# A minibinder on the strands and loops of an RsmD-family RNA methyltransferase

The starting design is a helical minibinder of 66 residues that lays its first helix across exposed strands of the target, an RNA methyltransferase of the RsmD family. All structures here are computed, and each change in binding reflects how a prediction rates the interface, not a measurement.

Target sequence: MIRIISGKHRGRKIQAPKNLPVRPTTDRAKESLFNILNNHFYFDEVTALDLCSGTGNISYELASRGCPDIIAIDDNQACIKFIQETAEKLEMDTLHAFRAEIFQFVEKDSKTYDLIFADPPFDFDQYEKLVEKIFEKNLLSEEGFLVVEHQSMQDLSSFPHFSNVRAYGNVSFSFFEHEKEAGDE

Starting binder: MKKMRKKRVIAHLQYFMQMGEPKNSEIKKFIEKIPAPDEESIKKAVDELSDEDLEKLYELVKKELQ

The two are predicted to dock like this:
């Protein structure tokens, strides 16, 4: 059960098919994440990428909060079909879902995003490569954030561009950003 | 809104150019005229469309992903 917390669709509940490989972010973790993001962004000015979107939990919240341009990527066609149908039903015209493998997408994409969210499966052993490729391809805007959801026992703080981590029980969000203008240090 | 429909068309065309081939021949022909898969190049081509042609292309890209 996905619950939209704020915005145009606040309180809306979305039931994903039970047969999909779902690792839902808890309502508490999602609320905490968006409280942090709300301190850094006006969502109606954000271009966003949702990598490994699953059934679309993060994407729907972004759309509800007025994000004008959201790309959701997952390699599972059934997940993408569900997101497309849900976006149509809820008239989320700014949410665009496409099937792709995440490294193939990142390598070929030429768009720049203010927010990139990634929740790759935990048996995915290339977190650092993903972070490095996103920055190498300049997919993140100068003031943007890459947010990686991972198990709290994993430590991403040694990765390049690491900024901060916030833990919510067994789930953590690690934040990555461009270096600030401090080249004279 | 025509502005929102342009954005949706641009996103879909970018996906087709970067990630895969659309089945529809009118989409393929339109994409062949775009020099690069970046948003600015695609937007430039889309902005040259009449309102009628934009609406036609919008319905084609929407149907292609269904």
């Amino acid at each position: 059960m996905i619950r939209i917390i704020s915005g145009k669709h606040r309180g809306r509940k979305i039931q994903a098919p039970k047969n999909l490989p779902v690792r839902p972010t808890t309502d508490r973790a999602k609320e905490s994440l968006f409280n942090i993001l709300n301190n850094h962004f006006y969502f109606d000015e954000v271009t966003a990428l949702d990598l490994c979107s699953g059934t679309g939990n993060i994407s729907y919240e972004l759309a509800s909060r007025g994000c004008p341009d959201i790309i959701a990527i997952d390699d599972n066609q059934a997940c993408i079909k569900f997101i497309q149908e849900t976006a149509e039903k809820l008239e989320m015209d700014t949410l665009h879902a496409f099937r792709a493998e995440i490294f193939q997408f990142v390598e070929k994409d030429s768009k720049t995003y203010d927010l990139i969210f990634a929740d790759p499966p935990f048996d995915f052993d290339q977190y650092e490569k993903l972070v490095e490729k996103i920055f190498e391809k300049n997919l993140l805007s100068e003031e943007g954030f890459l947010v990686v959801e991972h198990q709290s026992m994993q430590d991403l703080s040694s990765f390049p561009h690491f900024s901060n981590v916030r833990a919510y029980g067994n789930v953590s969000f690690s934040f990555f950003e461009h270096e600030k203008e401090a080249g004279d240090e | 809104m025509k502005k929102m429909r342009k954005k949706r068309v641009i996103a879909h065309l970018q996906y087709f150019m970067q990630m895969g081939e659309p089945k529809n021949s009118e989409i393929k022909k339109f994409i062949e005229k775009i020099p690069a898969p970046d948003e600015e190049s695609i937007k430039k081509a889309v902005d040259e469309l009449s309102d009628e042609d934009l609406e036609k292309l919008y319905e084609l890209v929407k149907k292609e992903l269904q």

Below, residues numbered up to 66 are the binder's, and all higher numbers are the target's. Along helix 1, R8 and A11 rest on target H96, while H12 and Y15 lie against F98. Q18 reaches the loop carrying D109 and S110, and M19 meets the helical residues Q104, F105 and K108. E39 in helix 3 and K62 in helix 4 form salt bridges with K111 and E88, respectively.

Each mutant is compared with the parent sequence, meaning the best design up to that point.

## The face of helix 1

The first mutant combines R8→A and Y15→K. R8 lies against H96, while Y15 touches F98 and hydrogen-bonds to the R99 backbone. Predicted binding is reduced. The model cannot place this binder reliably, perhaps because both strand contacts are disturbed at once.

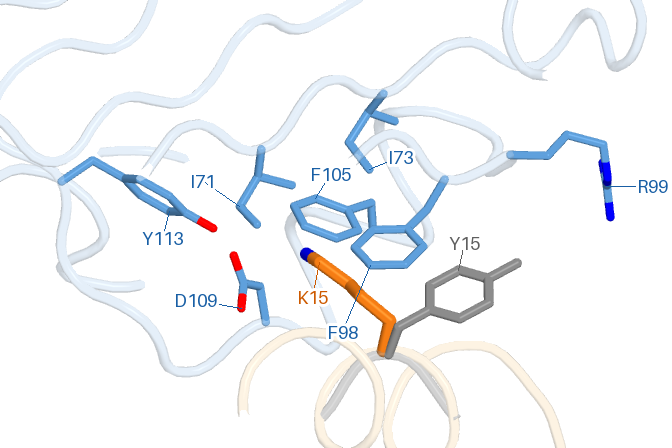
Y15→K laid onto the parent's pose near target F98, R99 and F105, with the old side chain gray, the new one orange and target residues blue. These views use one predicted model apiece and draw its polar contacts as dashes; the text goes by what most predictions agree on, which may be fewer bonds.

Y15→V comes with Q18→L and D38→Y. Besides the tyrosine, this replaces a glutamine that hydrogen-bonds to D109 and S110 and a loop aspartate that grazes S110. The mutant scores below the parent and has no dependable pose. Valine and leucine side chains cannot form hydrogen bonds, which may contribute.

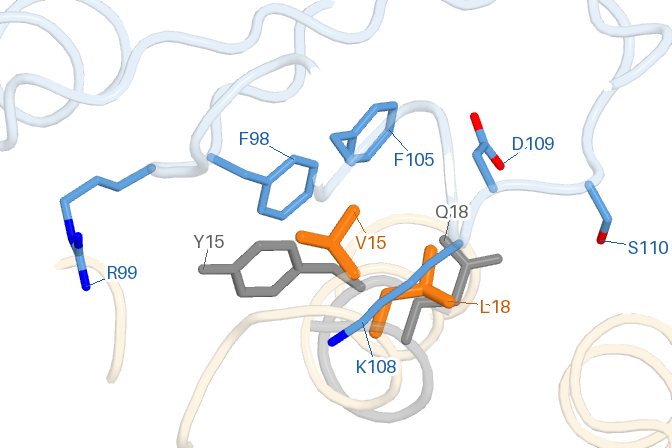
Q18→L and Y15→V with target F98, R99, D109 and S110.

K7→L and H12→V change a lysine that brushes P68 and a histidine that sits on F98. The pair is expected to help. V12 keeps the F98 contact, L7 lightly touches H96, and R8 gains hydrogen bonds to H96 and the L95 backbone. Compact nonpolar side chains may let the helix settle better on the strand. Both substitutions enter the parent sequence.

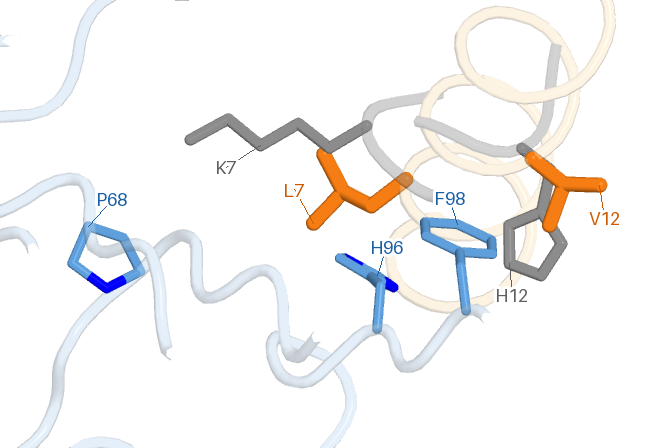
H12→V and K7→L beside target P68, H96 and F98.

Next are Q14→H, Q18→N and Q66→R. Q14 skims S110 and K111, Q18 bonds to D109 and S110, and the terminal Q66 has no steady partner. This mutant comes out ahead in the prediction, and all three are kept. H14 now hydrogen-bonds to S110, the shorter N18 only grazes K108 and S110, and R66 remains free. E39 also settles against K111. The Q18 bonds thus appear dispensable, possibly because H14 takes over at S110.

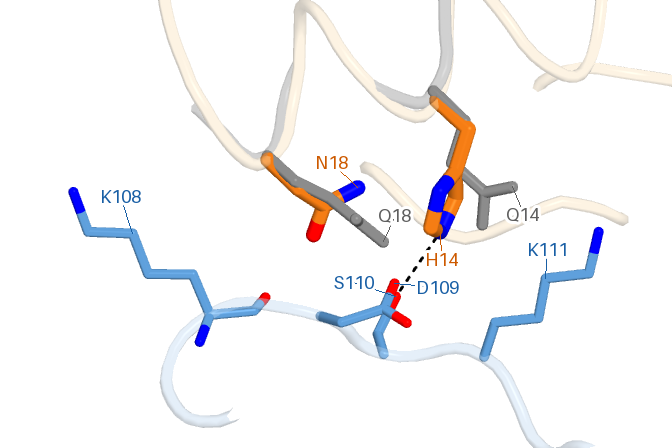
Q18→N and Q14→H along target K108, D109, S110 and K111.

## Helix 1, helix 3 and the C-terminal tail

A11→P alters the helix 1 residue resting on H96, and L65→I alters a tail residue touching F98. Predicted binding falls sharply, and no reliable pose emerges. Proline lacks the backbone NH that a helix needs, making it the likelier culprit, though it is not tested alone.

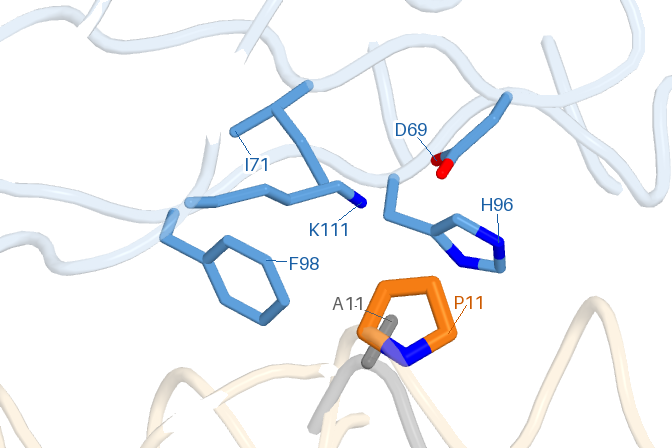
A11→P near target I71, H96 and F98.

E39→Y is a single substitution in helix 3. The glutamate lies against K111 and forms a salt bridge with it, but is also near the like-charged D69. The change is expected to hurt. Y39 still touches K111 and hydrogen-bonds to S110 through backbone. A11 gains F98 and H14 gains D109, while M4 loses D93. In this background, the new contacts may not repay the lost salt bridge.

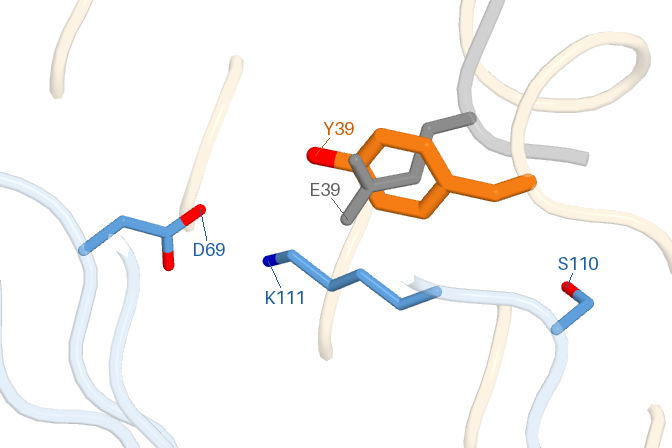
E39→Y with target D69, S110 and K111.

A11→P and L65→I return with Y15→H, so the residues replaced contact H96, F98 and the R99 backbone. The mutant scores far below the parent, with its placement uncertain. The other two substitutions fare badly without histidine, so this says little about position 15.

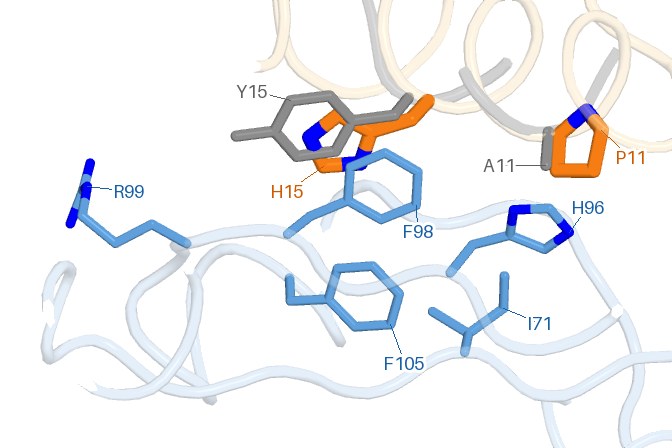
Y15→H and A11→P facing target H96, F98 and R99.

E39→Y now joins A36→G and L65→H. E39 pairs with K111, A36 sits in a loop with no steady target contact, and L65 touches F98. Predicted binding is improved, and all three join the parent sequence.

Y39 makes the same contacts as it does alone, and H65 grazes Q84 and F98. Helix 1 shifts its contacts: L7 gains D69, A11 gains F98 and H14 gains D109, while M4 loses D93 and R8 loses its hydrogen bonds. Since E39→Y alone scores lower, the gain seems to need one or both companions. Glycine might loosen the loop before helix 3, but the contacts do not settle the question.

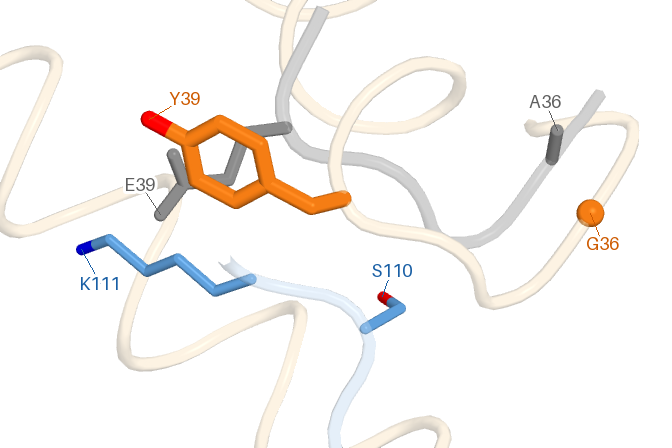
E39→Y and A36→G near target S110 and K111.

## The loop around target S110 and the neighboring strand

Y39→K and H65→S replace the tyrosine at S110 and K111 and the histidine that skims Q84 and F98. The mutant comes out far behind in the prediction and cannot be placed with confidence. A lysine beside K111 could be repelled, although the smaller serine may also cost contact.

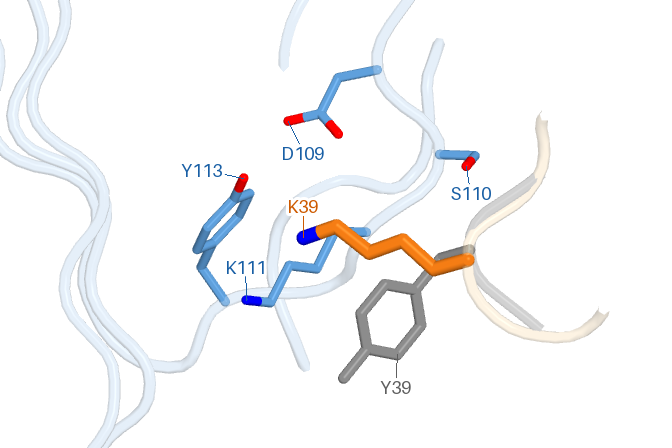
Y39→K laid onto the parent's pose near target D109, S110 and K111.

Another mutant carries L7→Y, D38→S and Y39→M. In the parent, L7 touches D69, D38 brushes S110, and Y39 lies along K111. Predicted binding is greatly reduced, with no trustworthy pose. Extra bulk at position 7 or loss of the ring at 39 could be responsible.

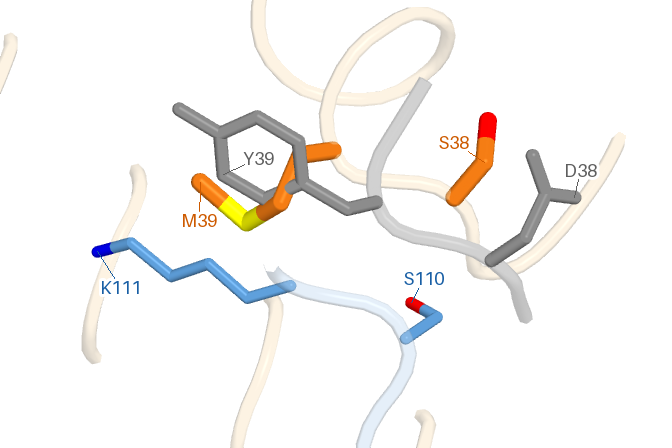
Y39→M and D38→S beside target S110 and K111.

Y15→D, M19→L and P37→M affect the tyrosine on F98 and R99, the methionine on Q104, F105 and K108, and a loop proline grazing S110. Together they are expected to hurt considerably. The pose is unresolved, but a short, charged aspartate is a plausible mismatch for the nonpolar F98 surface.

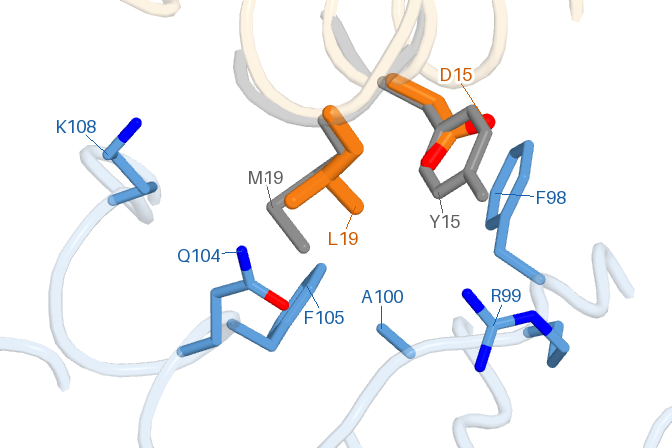
M19→L and Y15→D laid onto the parent's pose near target F98, R99, Q104, F105 and K108.

Y15→F removes only the hydroxyl from the residue bonded to R99. It comes with D38→S and Y39→I, both at positions near S110. This mutant scores below the parent. F15 touches F98, A100 and F105 but loses the hydrogen bond, and S38 and I39 have no steady contacts. M4 and R8 regain their earlier interactions, while L7, A11 and H14 lose their newer ones. Either the missing hydroxyl or the release of the S110 loop could explain the drop.

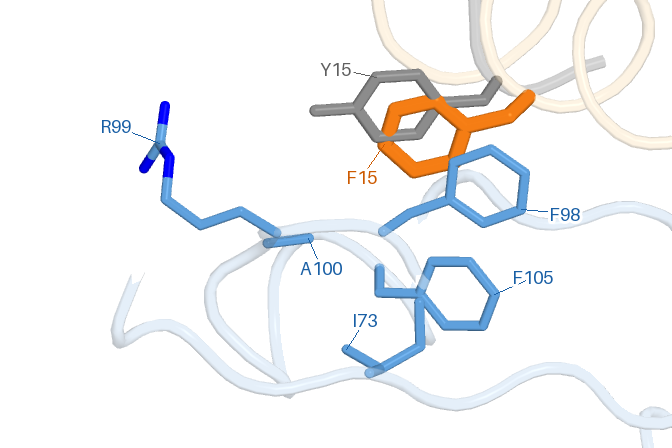
Y15→F among target F98, R99, A100 and F105.

## Both ends of helix 1 and the tail

R8→Q and N18→A shorten the arginine on H96 and the asparagine that grazes K108. Predicted binding drops steeply. Q8 and A18 nevertheless keep those contacts. L7 loses D69, but H14 gains a hydrogen bond to D109, and H65 bonds to Q84 and the A97 backbone. The contacts do not explain so large a loss, though arginine's charge may matter near the acidic D93.

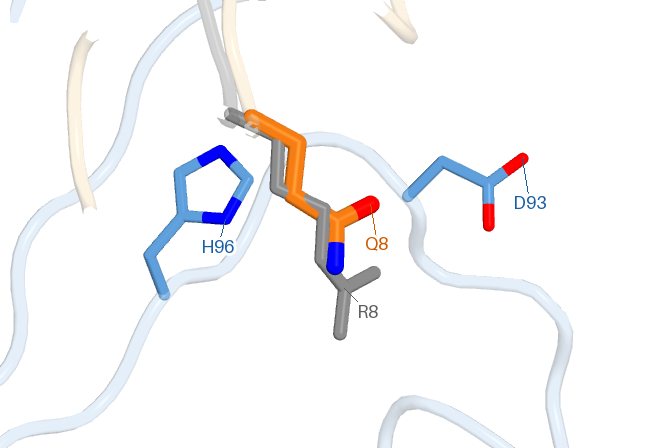
R8→Q beside target D93 and H96.

G20→K changes a loop residue just past helix 1 that has no steady target contact. The mutant comes out ahead in the prediction and becomes the parent sequence. K20 has no steady partner either, but N18 now rests on K108, and H14 loses its bond to S110. The effect is probably indirect: replacing a flexible glycine may steady the end of the helix.

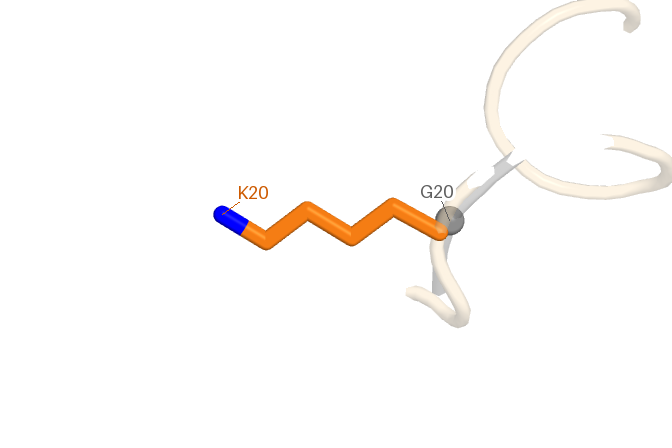
G20→K, with no target residue close enough to be drawn.

A11→W, M19→F and R66→V come together. A11 sits on H96 and F98, M19 meets Q104, F105 and K108, and R66 by now forms a salt bridge with E88. The mutant scores well below the parent. W11 adds contacts with I71 and K111 and a hydrogen bond to D69, while F19 keeps methionine's partners. V66 moves onto F98, which H65 leaves. Despite its wider reach, tryptophan may crowd the helix against the strands, and the lost salt bridge may also count.

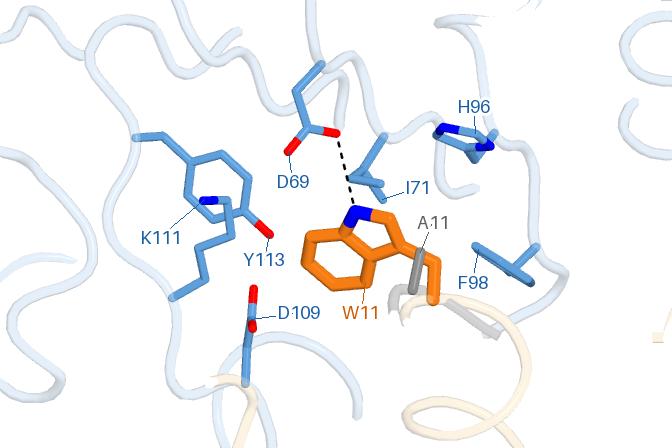
A11→W among target D69, I71, H96, F98 and K111.

R8→M, H14→Q and Y15→F replace residues contacting H96, D109, and F98 with R99, respectively. Predicted binding is much reduced. M8 stays on H96 and F15 on F98, Q14 hydrogen-bonds to D109, and H65 bonds to Q84 and the A97 backbone. These bonds apparently fail to offset what is lost, which includes the charge at position 8 and the bond to R99.

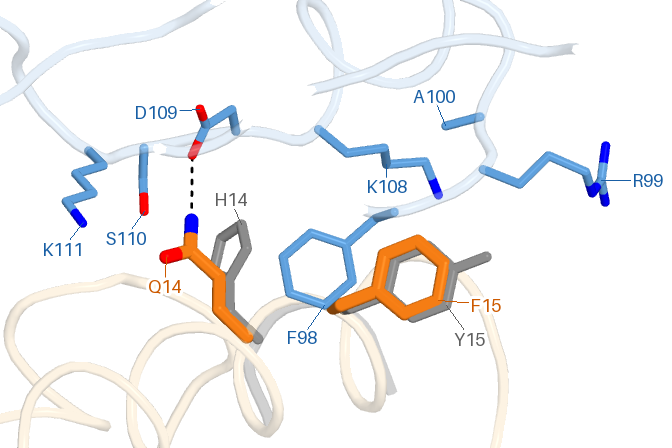
H14→Q and Y15→F near target F98, R99 and D109.

M19→F, D38→Y and R66→Y put aromatic rings in place of the methionine on the Q104 helix, the aspartate brushing S110, and the arginine paired with E88. The combination comes out behind in the prediction. F19 keeps F105 and K108 but loses Q104, and Y38 rests on S110. Y66 touches Q84 and bonds to H96, while N18 and H65 also gain hydrogen bonds. Losing the E88 salt bridge and the Q104 contact may outweigh these additions.

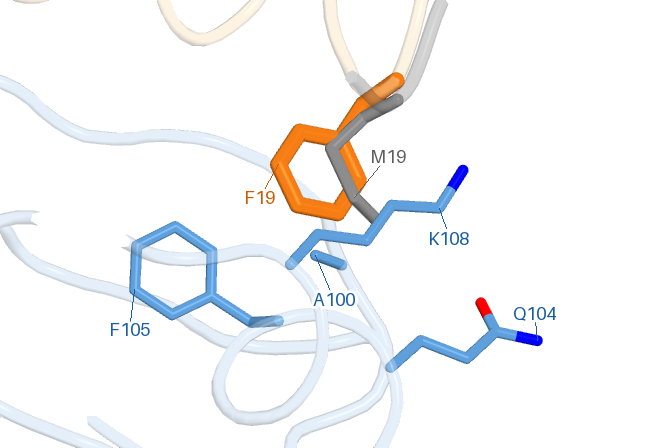
M19→F beside target Q104, F105 and K108.

## What this target wants from a binder

The best design overall is the G20→K mutant, which also carries K7→L, H12→V, Q14→H, Q18→N, A36→G, E39→Y, L65→H and Q66→R. Its modelled interface is confident and scores far above that of the start.

Final binder: MKKMRKLRVIAVLHYFMNMKEPKNSEIKKFIEKIPGPDYESIKKAVDELSDEDLEKLYELVKKEHR

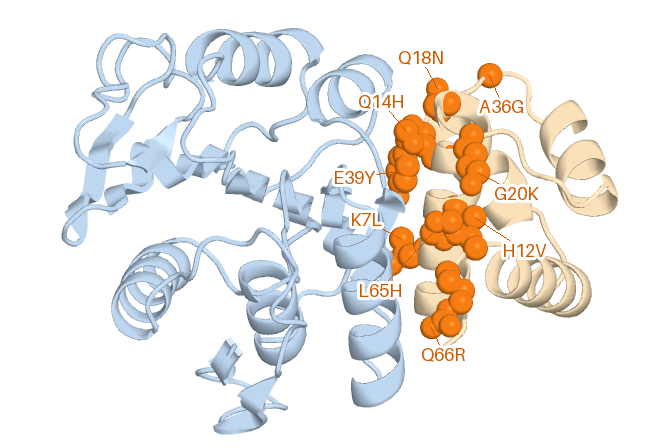
The final complex, with the target pale blue, the binder pale orange and the side chains that differ from the start as orange spheres.

The predictions favor a helix lying closely over target H96 and F98, with arginine at position 8, a small alanine at 11, a compact valine at 12 and tyrosine at 15. That tyrosine supplies both a ring for F98 and a hydroxyl suited to the R99 backbone. Every mutant replacing R8, A11, Y15 or M19 scores lower, although each carries other substitutions, so the individual preferences are inferred.

Around this core, the predictions favor leucine at 7 beside D69, histidine at 14 beside D109, asparagine at 18 against K108, and a flexible methionine at 19 spanning Q104, F105 and K108. Tyrosine at 39 suits S110 and K111, but comes out ahead only in the company of G36 and H65. In the tail, H65 lies on F98 and a positive R66 pairs with E88. Lysine is preferred to glycine at 20, even without direct contact.

The predictions argue against proline or a bulky ring at 11, a short or charged side chain at 15, lysine next to target K111, and giving up arginine at 8 or 66 for extra contacts elsewhere.